Q: The target is the Bacillales UPF0102 protein SAMN05518846_102104: MSQQRRALGQAGEQAAEIFLRQKGYKILGRNVRTRRGEIDLIASIGETLVFVEVRTRSSGRHGTAAESITWRKQQKLRELAMDYLQSSAGFVPAFRFDVIAIQGQGMSGIDMEASIEHIEHAF

The starting minibinder is: PSEEILILARIIVSFMRNEPNLSAREKFEKFKEIIEAPDSLEDEDKRALLRAMLELLIEDEERRR

A: Every structure and outcome here is a computed prediction, with no measured affinity behind it.

Q: Binder Glu19, in a loop, grazes target Gln22, and Leu56, in helix 3, rests on target Ile110. How is binding affected by Glu19Asn with Leu56Asn?

A: Very negatively, the prediction says. No reliable pose emerges. Losing leucine's hydrophobic contact may matter, but neither swap is isolated.

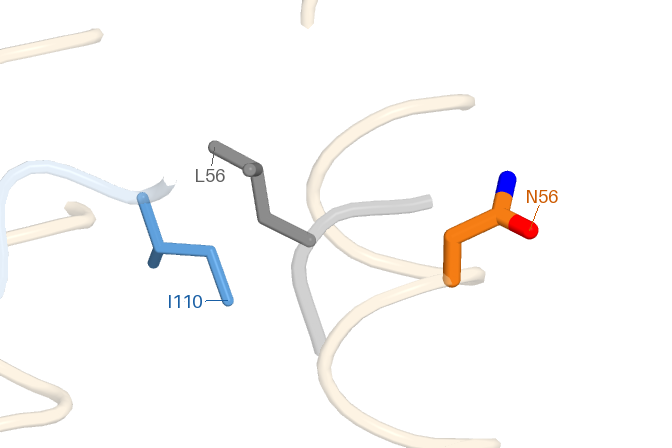
Leu56Asn overlaid on the template's pose near target Ile110, with the old side chain gray, the new one orange and target residues blue. Here and below, any dashes link polar atoms that lie close in one sampled model; the description keeps to bonds found in a majority of the models.

Q: Helix 1's Arg10 hydrogen-bonds to target Gly109's backbone and touches target Ile110 and Asp111. Loop residue Ser40 meets target Arg30. Do Arg10Tyr and Ser40Trp give better affinity than the template, our best design so far?

A: No, far poorer predicted affinity, with no dependable pose. The rings may fit badly where a flexible chain and a small one sat.

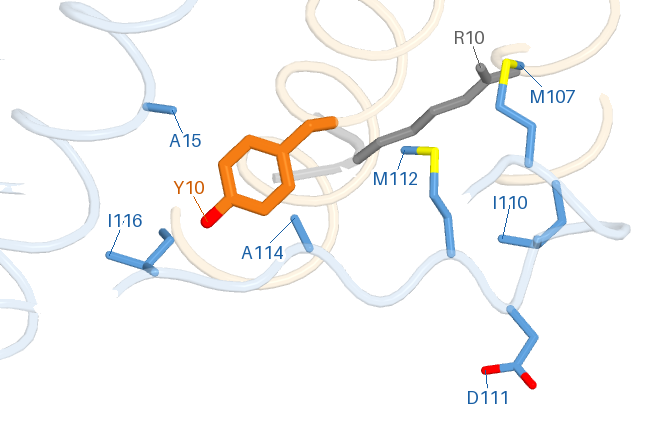
Arg10Tyr near target Ile110, Asp111 and Met112.

Q: Helix 1's Ile7 lies against target Ala7, Leu8 and Ala11. What is expected from Ile7Tyr plus Glu19Tyr, beside target Gln22?

A: Likely impaired binding. Tyr19 hydrogen-bonds to target Gln22, but Tyr7 loses target Ala7, and binder Glu3, Glu4 and Arg10 also shed contacts. A bulky ring may unsettle the helix.

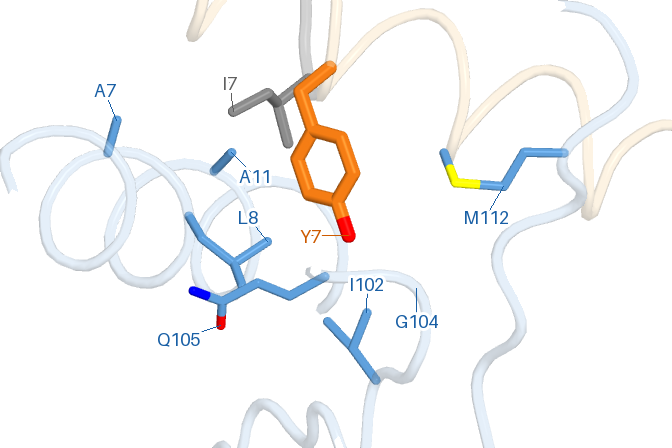
Ile7Tyr beside target Ala7, Leu8 and Ala11.

Q: How does binding respond to Arg10His, at the bond to target Gly109, with Glu19Ser, near target Gln22?

A: Very negatively in the prediction, which finds no convincing pose. Histidine may lack the reach for that backbone bond, though Glu19Ser could contribute.

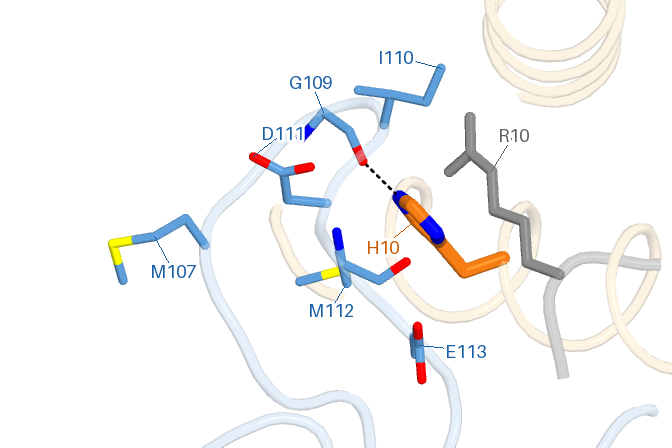
Arg10His near target Gly109, Ile110 and Asp111.

Q: Helix 1's Glu4 touches target Ala7 and Gln10, while loop residue Pro38 brushes target Arg21. Do Glu4Arg and Pro38Ala improve affinity?

A: Yes, predicted affinity is better, and this mutant becomes the template. Arg4 lies along target Gln10 and Ala11 and hydrogen-bonds to target Gln14. Ala38 makes little contact, but binder Ser40 gains a hydrogen bond to target Glu17, and Phe15 reaches target Ala15. These gains may outweigh binder Asp39 approaching the like-charged Glu17.

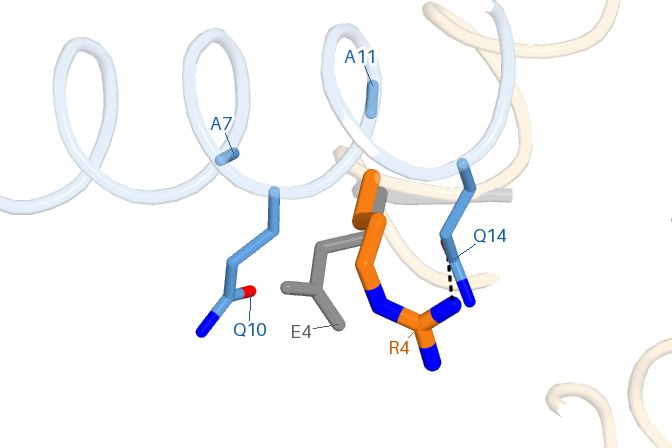
Glu4Arg with target Ala7, Gln10, Ala11 and Gln14.

Q: What should Arg4Ala and Ser40Gly do, replacing the side chains bonded to target Gln14 and Glu17?

A: They are expected to impair binding. Ala4 reaches only target Ala7, and Gly40 hardly engages. Both hydrogen bonds disappear, as does binder Arg10's to target Gly109, plausibly explaining the decline.

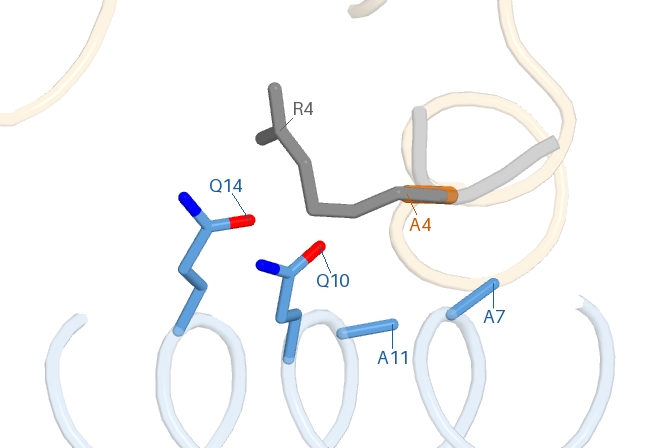
Arg4Ala facing target Ala7, Gln10 and Gln14.

Q: Helix 1's Phe15 sits against target Ala15, Phe19 and Ile116, whereas loop residue Pro20 has no lasting contact. How do Phe15Met and Pro20Lys affect binding?

A: Positively, by prediction, so both enter the template. Met15 keeps the same partners and Lys20 gains none. Flexible methionine may fit this hydrophobic patch better, but the contacts don't explain the gain.

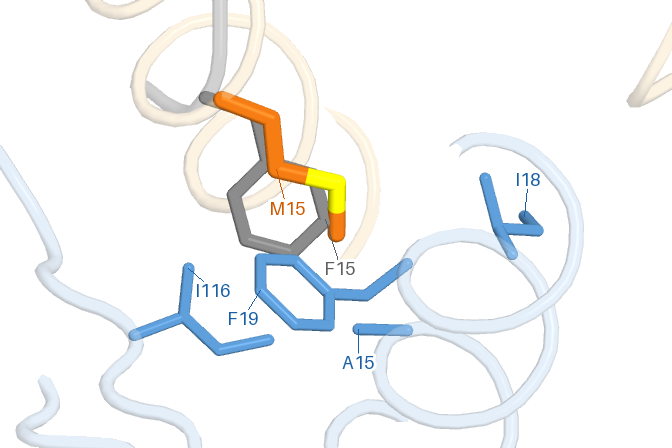
Phe15Met among target Ala15, Ile18, Phe19 and Ile116.

Q: Helix 1's Glu3 touches target Gln4 and Ala7, and loop residue Asp39 lies near target Glu17. Does a mutant with Glu3Leu and Asp39Glu bind better?

A: No, its computed affinity is far poorer. Without a trustworthy pose, the cause is unclear.

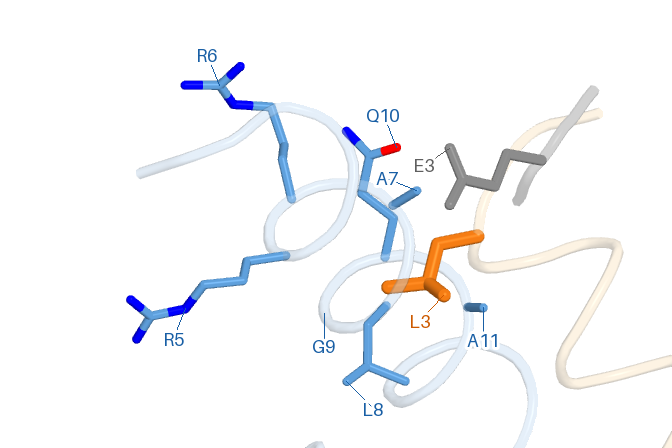
Glu3Leu overlaid on the template's pose near target Ala7 and Leu8.

Q: What is the outlook for Arg4Ala, at the bond to target Gln14, with Met15Phe, on the patch around target Phe19?

A: Binding is predicted to weaken. Ala4 loses that bond, and Phe15 keeps target Phe19 and Ile116 but misses target Ala15. Both mutants containing Arg4Ala decline, suggesting that arginine matters without isolating it.

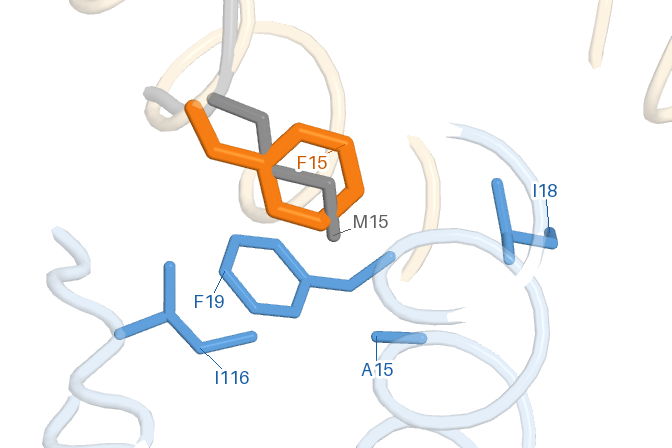
Met15Phe beside target Ala15, Phe19 and Ile116.

Q: Binder Glu3 meets target Gln4 and Ala7, and Ala38 skims target Glu17. How is binding affected by Glu3Arg with Ala38Ile?

A: Very negatively, as modelled, with no settled pose. Either the charge reversal or a branched side chain in the loop could be responsible.

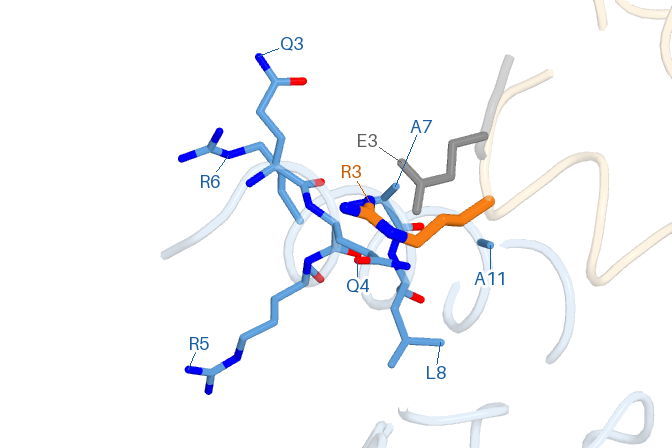
Glu3Arg overlaid on the template's pose near target Gln4, Arg6 and Ala7.

Q: Does affinity rise with Glu3Leu, at that same contact, and Leu6Arg, at a helix 1 position with no regular target partner?

A: No, predicted affinity is about equal, and the template stays. Leu3 keeps target Gln4 and Ala7, while Arg6 remains unengaged. Glutamate's charge therefore seems dispensable in this pairing.

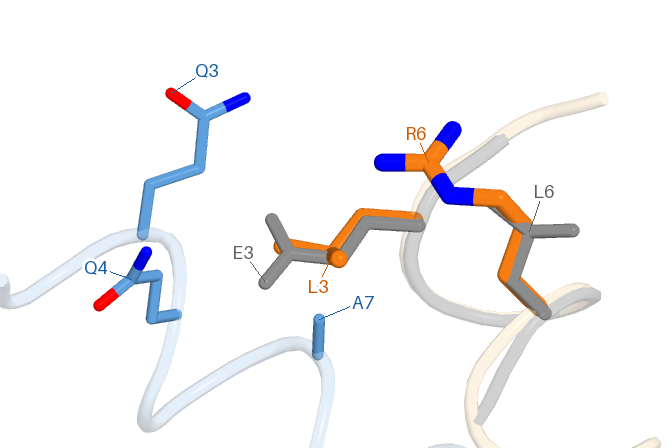
Glu3Leu and Leu6Arg with target Gln3, Gln4 and Ala7.

Q: Helix 1's Ile11 nestles against target Ala15 and Ile102. What is expected from Ile11Leu plus Asp39Glu, near target Glu17?

A: Likely comparable binding, so neither is kept. Leu11 adds target Ala114, and Glu39 forms a salt bridge with target Arg30, without net benefit. Asp39Glu and Glu3Leu each appear tolerated with another partner, despite faring badly together.

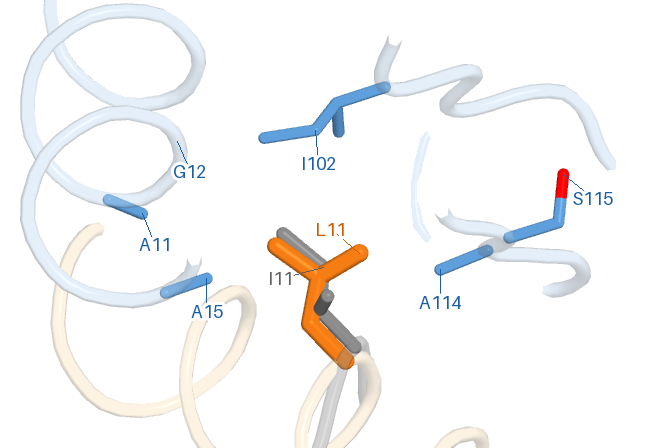
Ile11Leu among target Ala15, Ile102 and Ala114.

Q: In helix 2, Lys30 grazes target Gln22 and Ile35 grazes target Ile18. What do Lys30Met and Ile35Tyr do to binding?

A: They weaken it greatly in the prediction. Met30 stays marginal and Tyr35 finds no stable partner. Binder Ala37 gains target Ile18 and Arg21, but Ile12 and Phe31 lose that isoleucine, and Met15 loses target Ala15. The hydrophobic packing may have shifted unfavorably.

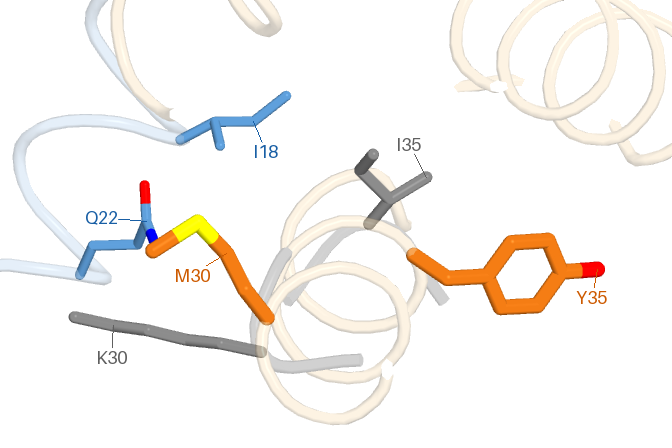
Lys30Met and Ile35Tyr with target Ile18 and Gln22.

Q: Binder Arg4 contacts target Gln10, Ala11 and Gln14, while loop residue Asn21 has no consistent partner. Do Arg4Pro and Asn21His beat the template's affinity?

A: No, modelled affinity is poorer. Pro4 touches target Ala7 and Gln10, and His21 adds nothing. Proline cannot hydrogen-bond to target Gln14 as arginine does, a plausible cost shared with alanine.

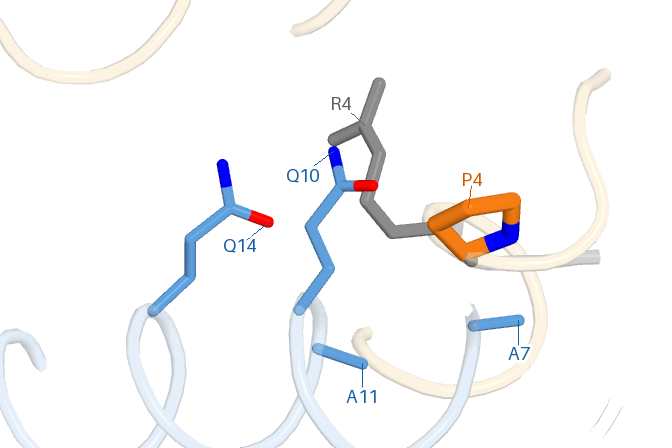
Arg4Pro facing target Ala7, Gln10 and Gln14.

Q: Helix 1's Leu8 touches target Gln14 and Ala15. Binder Arg10 now rests on target Met112 and hydrogen-bonds to its backbone. What is the forecast for Leu8Ile with Arg10Met?

A: Likely impaired binding. Ile8 trades target Ala15 for Ala11, and Met10 keeps the packing but not the bond. Binder Met15 and Phe31 lose contacts too. Altered branching or the missing hydrogen-bond donor could explain it.

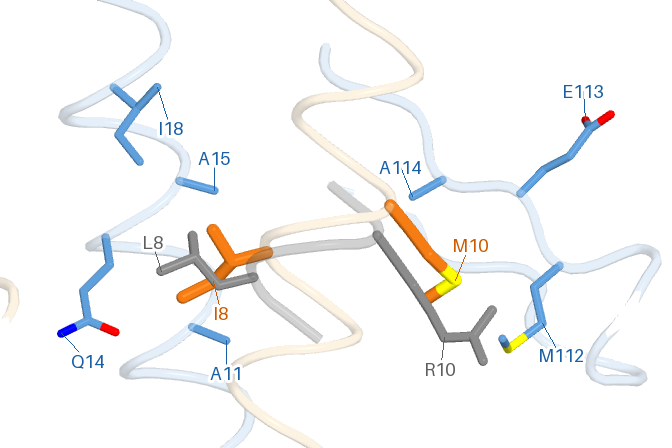
Arg10Met and Leu8Ile near target Ala11, Gln14, Ala15 and Met112.

Q: Binder Ser40 hydrogen-bonds with target Gln14 and Glu17 and touches target Arg30. Its loop neighbor Leu41 brushes that glutamine. How do Ser40Tyr and Leu41Thr affect binding?

A: Negatively, by prediction. Tyr40 lies against target Glu17 and Arg30 without either hydrogen bond, and Thr41 remains peripheral. A ring may be a poor substitute for serine's close polar fit.

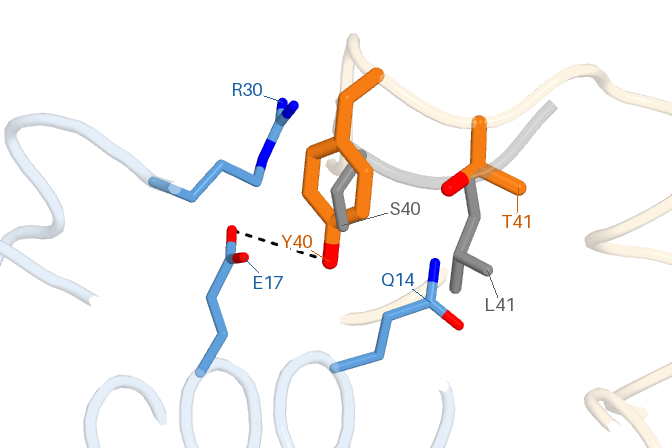
Ser40Tyr and Leu41Thr with target Gln14, Glu17 and Arg30.

Q: Helix 2's Phe31 covers target Ile18 and Gln22, and Lys30 just reaches the latter. Do Lys30Arg and Phe31Ile give better affinity?

A: No, predicted affinity is poorer. Binder Arg30 still makes little contact, Ile31 loses target Ile18, and Met15 loses target Ala15. Isoleucine may be too short to span the surface the ring covers.

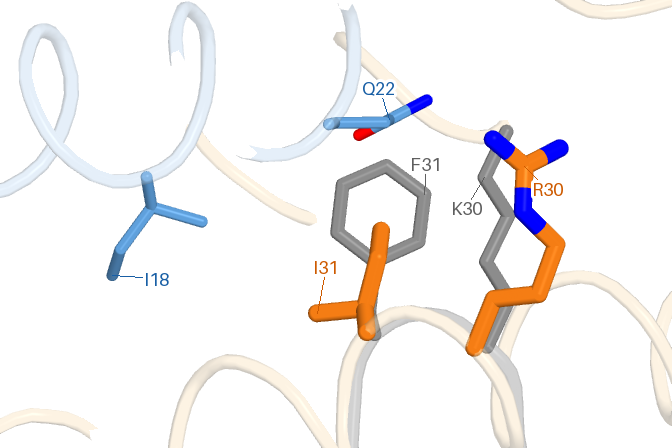
Phe31Ile and Lys30Arg beside target Ile18 and Gln22.

Q: Which design comes out best overall?

A: The template carrying Glu4Arg, Phe15Met, Pro20Lys and Pro38Ala has a confidently modelled interface and is predicted to bind far better than the start. Its sequence is: PSERILILARIIVSMMRNEKNLSAREKFEKFKEIIEAADSLEDEDKRALLRAMLELLIEDEERRR

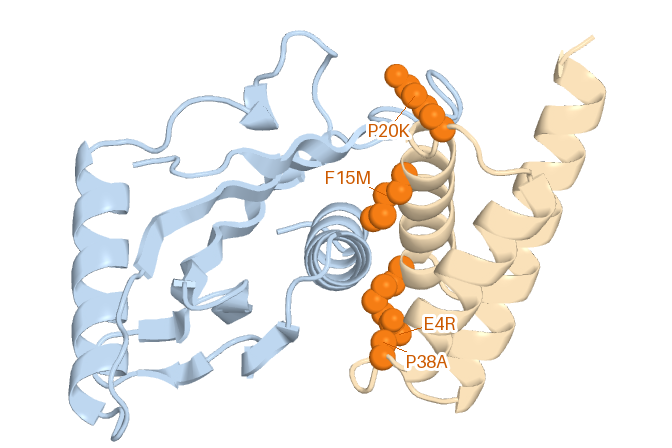
The whole final complex, with the target pale blue, the binder pale orange and side chains differing from the start as orange spheres.

Q: What does this target want from a binder?

A: The predictions favor a hydrophobic face on helix 1. Binder Ile7, Leu8, Ile11, Ile12 and Met15 cover target Ala7, Ala11 and Ala15 and the larger Ile18, Phe19, Ile102 and Ile116. From helix 2, aromatic Phe31 and aliphatic Ile34 extend that cover over target Ile18 and Gln22.

Around this face, they favor hydrogen bonds: long arginines at binder positions 4 and 10, reaching target Gln14 and the Met112 backbone, and a small serine at 40 for target Glu17. Binder Ser14 also bonds to target Ala114's backbone, and Arg17 pairs with target Glu113.

They disfavor mutants that put large rings at binder positions 7, 35 or 40, replace Arg4 or Arg10, or loosen the packing on target Ile18. Since the swaps come in pairs, each single-position preference remains an inference.